The starting design is a 64-residue helical minibinder that finds no definite resting place on its target, an AcrR-family DNA-binding transcriptional regulator from Microbacteriaceae. Every structure and outcome here is computed, and none has been measured.

Target sequence: MPGRTTRTEIIAAAEHLFVEYGAASTLEEIAAEARISKGGLLYHFPSKEALRSTVCQEVVDRLWRAVHSLVAAEDDGRPGALLRAYVRALTGDSAGAARVFQPSALPQLFHETPGTTDVLHEDAERWRAAFAADGIERADCLVIRHSAEGAATAAGEGYIDGEELLIIRNRLLSMIDSTQLR

Starting binder sequence: SRFERVYRYLADSGDPDAVLPFLIYIFELRNFALPGSGERAQRLRRRADRRFFRWFADWARRNG

Predicted starting complex, target first:
Amino acid sequence: MPGRTTRTEIIAAAEHLFVEYGAASTLEEIAAEARISKGGLLYHFPSKEALRSTVCQEVVDRLWRAVHSLVAAEDDGRPGALLRAYVRALTGDSAGAARVFQPSALPQLFHETPGTTDVLHEDAERWRAAFAADGIERADCLVIRHSAEGAATAAGEGYIDGEELLIIRNRLLSMIDSTQLR
Amino acid sequence: SRFERVYRYLADSGDPDAVLPFLIYIFELRNFALPGSGERAQRLRRRADRRFFRWFADWARRNG
Repeated sequence: MPGRTTRTEIIAAAEHLFVEYGAASTLEEIAAEARISKGGLLYHFPSKEALRSTVCQEVVDRLWRAVHSLVAAEDDGRPGALLRAYVRALTGDSAGAARVFQPSALPQLFHETPGTTDVLHEDAERWRAAFAADGIERADCLVIRHSAEGAATAAGEGYIDGEELLIIRNRLLSMIDSTQLR
Repeated sequence: SRFERVYRYLADSGDPDAVLPFLIYIFELRNFALPGSGERAQRLRRRADRRFFRWFADWARRNG
């Protein structure tokens, strides 16, 4: 599998450096992290922008897959199934991973390039469509979605601890229940 | 920190939904906290601050 793993290793190295050190990471730094030459990196990704767009796509797809994999069997087919999974994904035990996956992290990682702007726009559109089909009143869904994102952010910044995050999680899940009883 | 004090005040208020505007505000701050902290980023932060603290002042009057 050696030749194919080089591309995967470049993506992983770039993601690691973008998450830890920001969008300013250079192709030289990424190549060194992946243990290849800059020329080898450019063979796979002809520009930093192409690499950033690929990493951005992997990050948004990872959250999408993670949330969809968390739809509980008892929730499947019921209104709010996706929103419950979204709240659980963002307020779960993996606070470090949630910081990487959170929509609040994406503009800081990927802001200001046309390729990543397109990726983020398409991702926002698919989430908008998915939540529109989820069966929760739009205003309630928006408040709950963005409160979950804010809770994950606040936990990652240290404004709230894990017990407080759990309290917020349970409140948000209860709010989803309440919208269904109206 | 000041944000922790605001959070705690809202969380202890007896209003179960009082923290939600704070959580949305923190989300907005992080989305505006760009590297290089330019004037555009500062203007966007000030706008988020004004929106949140207007809400907070109104909430405090209702719950004071």

Each design is made from the best one so far, called the parent, and compared with it.

What happens when the binder's first helix takes two substitutions, glutamate 4 to leucine and arginine 8 to glycine? The modelled interaction gets weaker, and the starting design remains the parent. Both substitutions remove a charge, and glycine tends to loosen a helix, but neither design is placed reliably enough for contacts to explain the result.

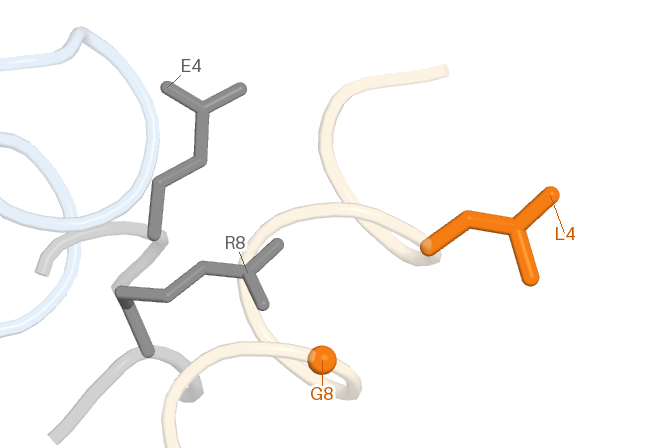
Glutamate 4 to leucine and arginine 8 to glycine, with the old binder laid onto the new pose, old side chains gray, new ones orange, and no target residue (otherwise blue) near enough to draw. Only one of the repeated predictions is pictured each time, with dashes for its possible hydrogen bonds; the discussion ignores those that don't recur across predictions.

How does the binder respond to phenylalanine 27 to serine, in its second helix? The modelled interaction becomes much stronger, and this design is the new parent. The binder now has a defined seat, with Ser27 lying against the target's His146 and Glu149 and hydrogen bonding to the glutamate. A small hydroxyl group probably suits this polar stretch of target helix better than a bulky, nonpolar ring.

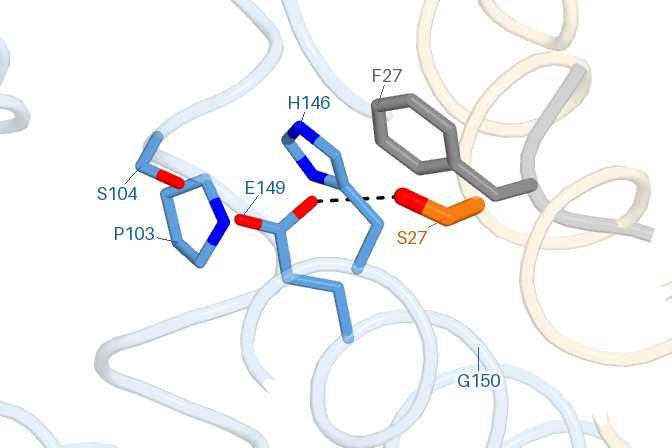
Phenylalanine 27 to serine, with target residues Pro103, Ser104, His146, Glu149 and Gly150.

What comes of changing aspartate 17 to glutamate and arginine 30 to methionine on the same helix? The predicted interaction weakens sharply, so neither is kept. Asp17 forms a salt bridge with the target's Arg171, which the longer glutamate only grazes. Arg30 hydrogen bonds to the target's Ser104 and Phe101 backbone and rests against Phe101 and Ala105, whereas methionine merely brushes Thr153. The binder's Asn31 also loses the target's Gln108. The lost polar bonds are a likely cause, though the two substitutions cannot be judged separately.

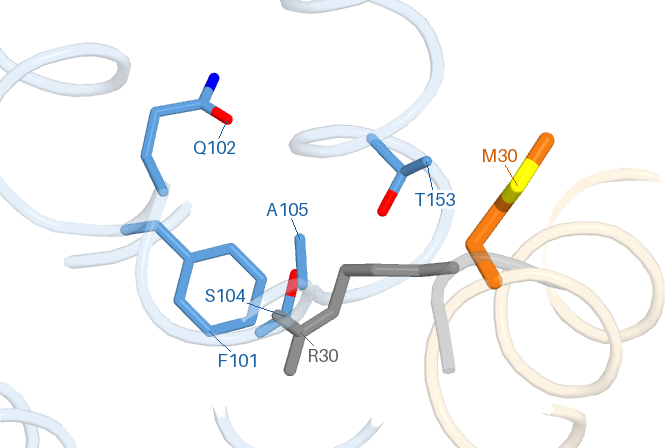
Arginine 30 to methionine, with target residues Phe101, Gln102, Ser104, Ala105 and Thr153.

What about phenylalanine 3 to histidine in the first helix, with proline 16 to isoleucine in the second? Together they strengthen the modelled interaction, and both are carried forward. His3 lies against the target's Tyr159, as phenylalanine does. Pro16 has no lasting contact, but isoleucine reaches the target's Ile167 and Arg171. The binder's Tyr7 also gains packing against Tyr159 and a hydrogen bond to the target's Glu164. The added contacts plausibly explain the gain, which belongs to the pair.

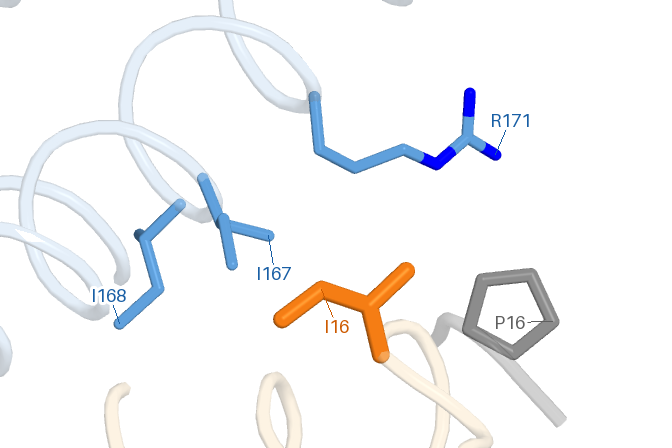
Proline 16 to isoleucine, with target residues Ile167, Ile168 and Arg171.

Where do leucine 23 to histidine and serine 27 to tyrosine, a helical turn apart, lead? The modelled interaction is far weaker, and the parent stands. In the parent, Leu23 nestles among the target's Ser147, Gly150, Ala151 and Ile168, while Ser27 bonds to Glu149. The new design has no dependable placement. A polar ring may fit poorly in the leucine's largely nonpolar seat, and tyrosine returns aromatic bulk to position 27.

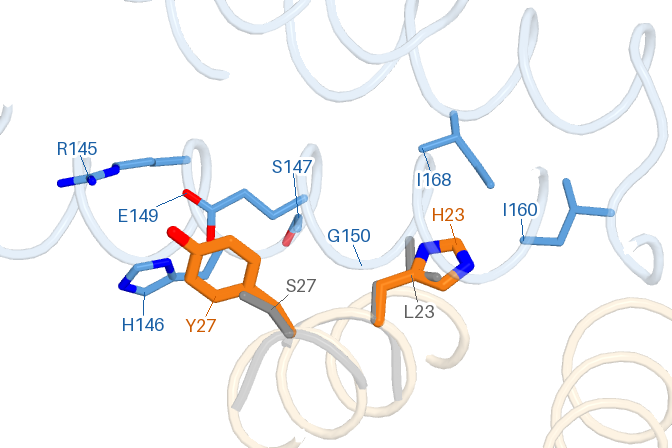
Leucine 23 to histidine and serine 27 to tyrosine, laid onto the parent's pose near target residues including His146, Ser147, Glu149, Gly150 and Ile168.

What is the effect of leucine 34 to threonine, late in the second helix, with glycine 36 to serine in the following loop? The modelled interaction is about the same, and the parent is retained. Leu34 rests on the target's Leu106, while threonine only skims Leu109. Neither residue at position 36 holds a steady contact. The leucine's packing appears to be dispensable in this setting.

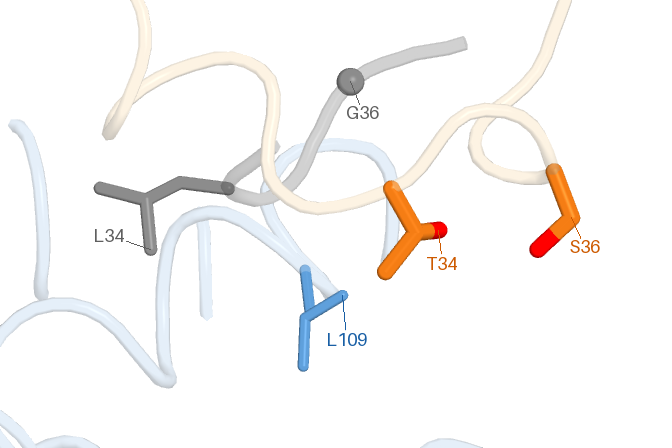
Leucine 34 to threonine and glycine 36 to serine, with the old binder laid onto the new pose beside target residue Leu109.

How does a design with valine 19 to asparagine and serine 27 to valine fare? Its predicted interaction is much weaker, and it is set aside. The parent's Val19 makes only glancing contact with the target's Ile168, and Ser27 bonds to Glu149, but the new binder cannot be placed with confidence. Valine is fairly small, yet it is branched and lacks a hydroxyl, while asparagine is a poor helix former. Either could contribute.

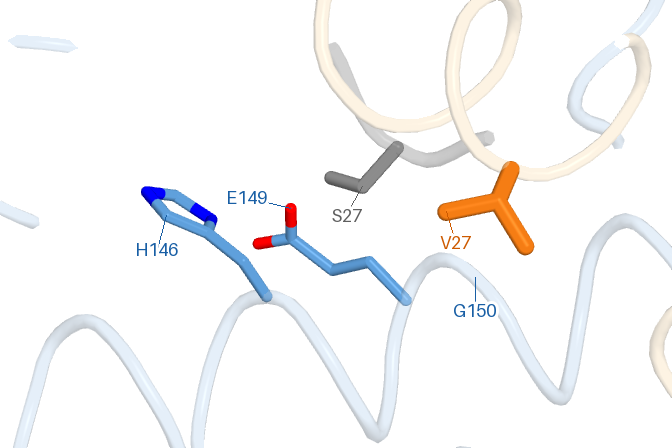
Serine 27 to valine, laid onto the parent's pose with target residues His146, Glu149 and Gly150.

And if the substitutions are leucine 23 to methionine and serine 27 to arginine? The modelled interaction weakens, leaving the parent in place. Methionine keeps the leucine's contacts with the target's Ser147, Gly150 and Ala151, but trades Ile168 for Ala154 and Ile160. Arginine stays against His146 and Glu149, replacing the serine's hydrogen bond with a salt bridge. Meanwhile the binder's Ile26 comes off Gly150, which suggests that the longer side chains disturb a close fit despite their compatible chemistry.

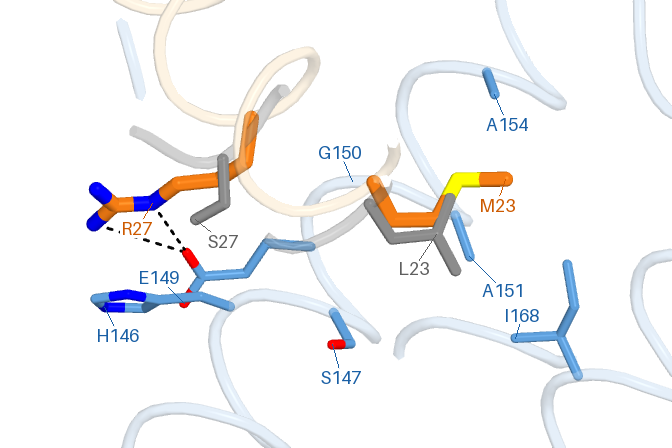
Leucine 23 to methionine and serine 27 to arginine, with target residues including His146, Glu149, Gly150, Ala154 and Ile168.

What does serine 27 to leucine do alone? It greatly weakens the modelled interaction, so serine stays. Leucine still meets the target's His146 and Glu149 and adds Gly150, but cannot make the hydrogen bond. Elsewhere, the binder's Tyr7 and Phe22 lose the target's Tyr159 and its Leu23 loses Ser147, while its Ile26 picks up Tyr159 and its Arg30 picks up Thr153. A larger, nonpolar side chain at this one position seems enough to shift the wider interface.

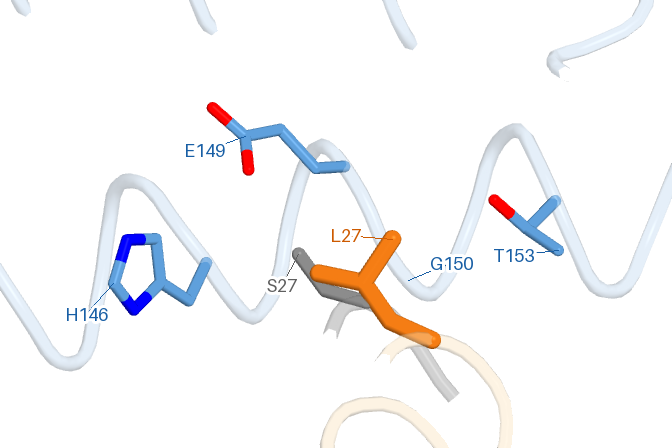
Serine 27 to leucine, with target residues His146, Glu149, Gly150 and Thr153.

What follows from two aromatic substitutions, arginine 8 to tryptophan and leucine 34 to tyrosine? The computed interaction gets weaker, and both are dropped. Arg8 forms a salt bridge with the target's Glu164, whereas tryptophan only brushes Glu164 and Tyr159. Tyr34 gives up the leucine's contact with the target's Leu106 without a steady replacement, and the binder's His3 slips off Tyr159. Since position 34 has already tolerated threonine, the lost salt bridge is a reasonable suspect, though the tyrosine may also matter.

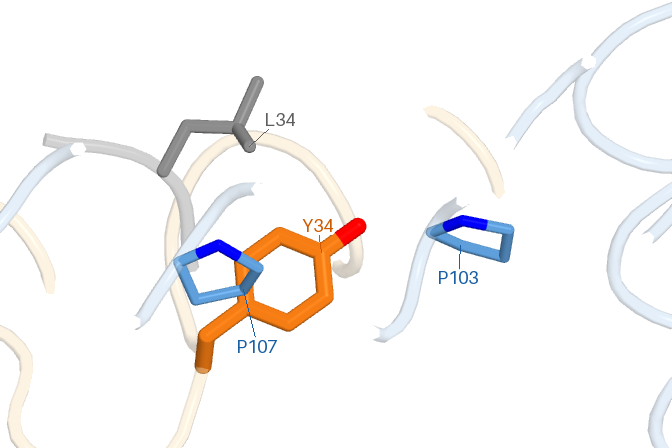
Leucine 34 to tyrosine, with the old binder laid onto the new pose near target residues Pro103 and Pro107.

How do tyrosine 7 to glutamate and isoleucine 24 to glutamine, on the first and second helices, play out? A far weaker modelled interaction results, and the parent is unchanged. Tyr7 lies against the target's Tyr159, Ile160 and Glu164, hydrogen bonding to the last, while Ile24 covers Val143, His146 and Ser147. With both replaced, the binder has no clear position. Glutamate may be repelled by Glu164, and glutamine may be too polar for the isoleucine's place.

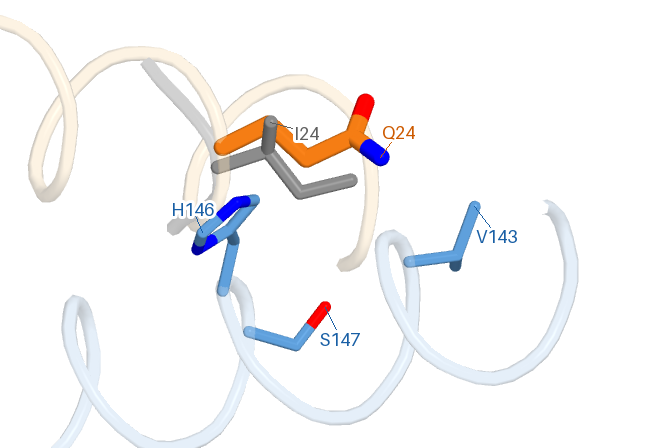
Isoleucine 24 to glutamine, laid onto the parent's pose with target residues Val143, His146 and Ser147.

What about phenylalanine 32 to isoleucine and proline 35 to arginine, toward the end of the second helix? The modelled interaction gets stronger, and this design becomes the parent. Neither old residue touches the target consistently, nor does Ile32, and Arg35 only just reaches Glu112 in a target loop. The contacts do not explain the gain. Removing a proline might steady the helix, and arginine might be drawn to the glutamate's negative charge.

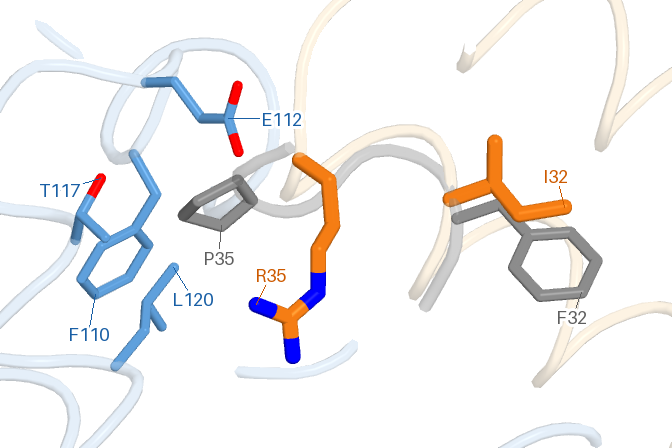
Phenylalanine 32 to isoleucine and proline 35 to arginine, with target residues Phe110, Glu112, Thr117 and Leu120.

What happens with isoleucine 26 to methionine, midway along the second helix? The predicted interaction hardly changes, and isoleucine is kept. Ile26 sits against the target's Gly150 and Thr153, while methionine holds only Thr153. The binder's Ile24 and Leu34 also lose the target's Ser147 and Phe110, respectively. These shifts in packing apparently cost little.

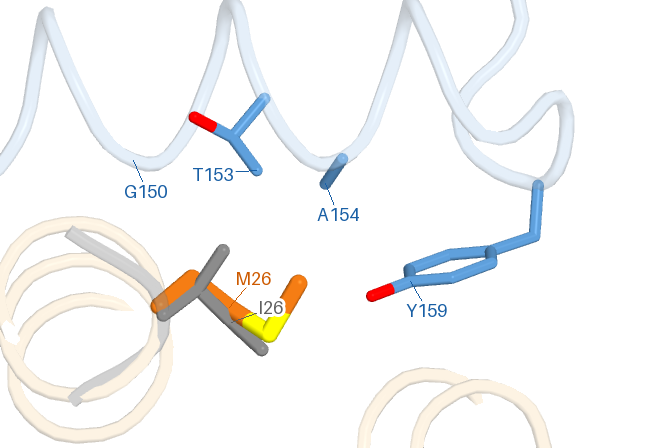
Isoleucine 26 to methionine, with target residues Gly150, Thr153, Ala154 and Tyr159.

How does the binder take glutamate 4 to lysine together with isoleucine 26 to leucine? The modelled interaction holds roughly level, so the parent stays. Lys4 leans on the target's Tyr159 just as glutamate does, suggesting that the sign of the charge matters little there. Leu26 keeps the target's Thr153 and exchanges Gly150 for Ala154 and Tyr159, seemingly an even trade.

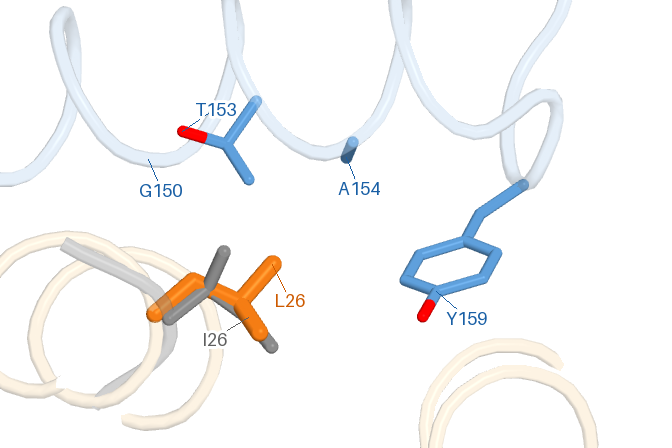
Isoleucine 26 to leucine, with target residues Gly150, Thr153, Ala154 and Tyr159.

And what if isoleucine 26 to leucine is paired with proline 21 to threonine, also in the second helix? The modelled interaction is again much the same, and neither substitution is adopted. Position 21 has no regular contact with the target in either form. Leu26 meets the target's Ala154 in place of Gly150 and Thr153, while the binder's Leu34 gains the target's Leu120 and its Ile16 loses Ile167. Position 26 appears to accept several nonpolar shapes, and removing a helical proline evidently does not guarantee a gain.

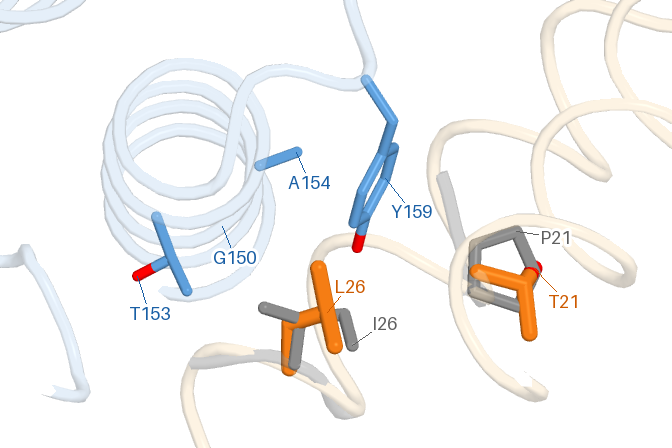
Isoleucine 26 to leucine and proline 21 to threonine, with target residues Gly150, Thr153, Ala154 and Tyr159.

The best design overall carries phenylalanine 3 to histidine, proline 16 to isoleucine, phenylalanine 27 to serine, phenylalanine 32 to isoleucine and proline 35 to arginine. Its modelled interaction is far stronger than the starting design's, and its interface is predicted with confidence.

Its sequence: SRHERVYRYLADSGDIDAVLPFLIYISELRNIALRGSGERAQRLRRRADRRFFRWFADWARRNG

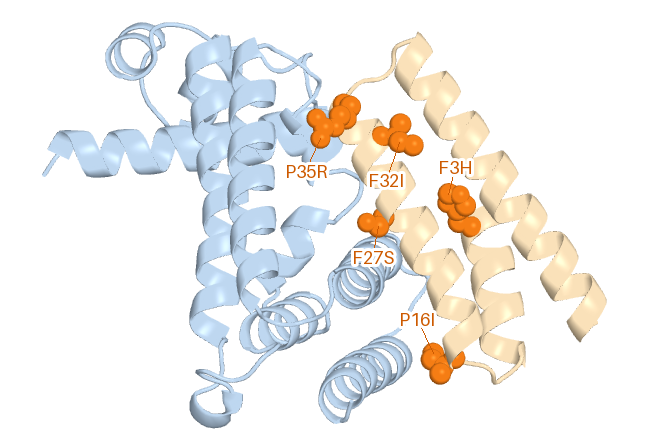
The whole final complex, with the target pale blue, the binder pale orange and the side chains that differ from the start as orange spheres.

Against this target, the predictions most clearly favor a small, hydrogen-bonding side chain at binder position 27, where serine meets the target's His146 and Glu149. Around it they favor nonpolar side chains. The binder's Leu23, Ile24 and Ile26 cover the target helix from Val143 to Thr153, its Ile16 lies on Ile167, Ile168 and Arg171, and its Leu20 lies on Leu172 and Met175. The target's Tyr159 gathers the binder's His3, Glu4, Tyr7 and Phe22, with Tyr7 also hydrogen bonding to Glu164.

The favored design surrounds this packing with charged side chains: Arg8 pairs with the target's Glu164, Asp17 pairs with its Arg171, and Arg30 bonds to its backbone, here at Val100, while resting on Phe101. Binder residues Ile32 and Arg35 are favored as a pair despite scant contact, and positions 4, 21, 26, 34 and 36 each tolerate some change.

The predictions argue against bulky or nonpolar residues at binder position 27. With less certainty, because the substitutions come in pairs, they also argue against polar replacements for Leu23 and Ile24, an acid in place of Tyr7, and giving up the polar bonds of Arg8, Asp17 or Arg30.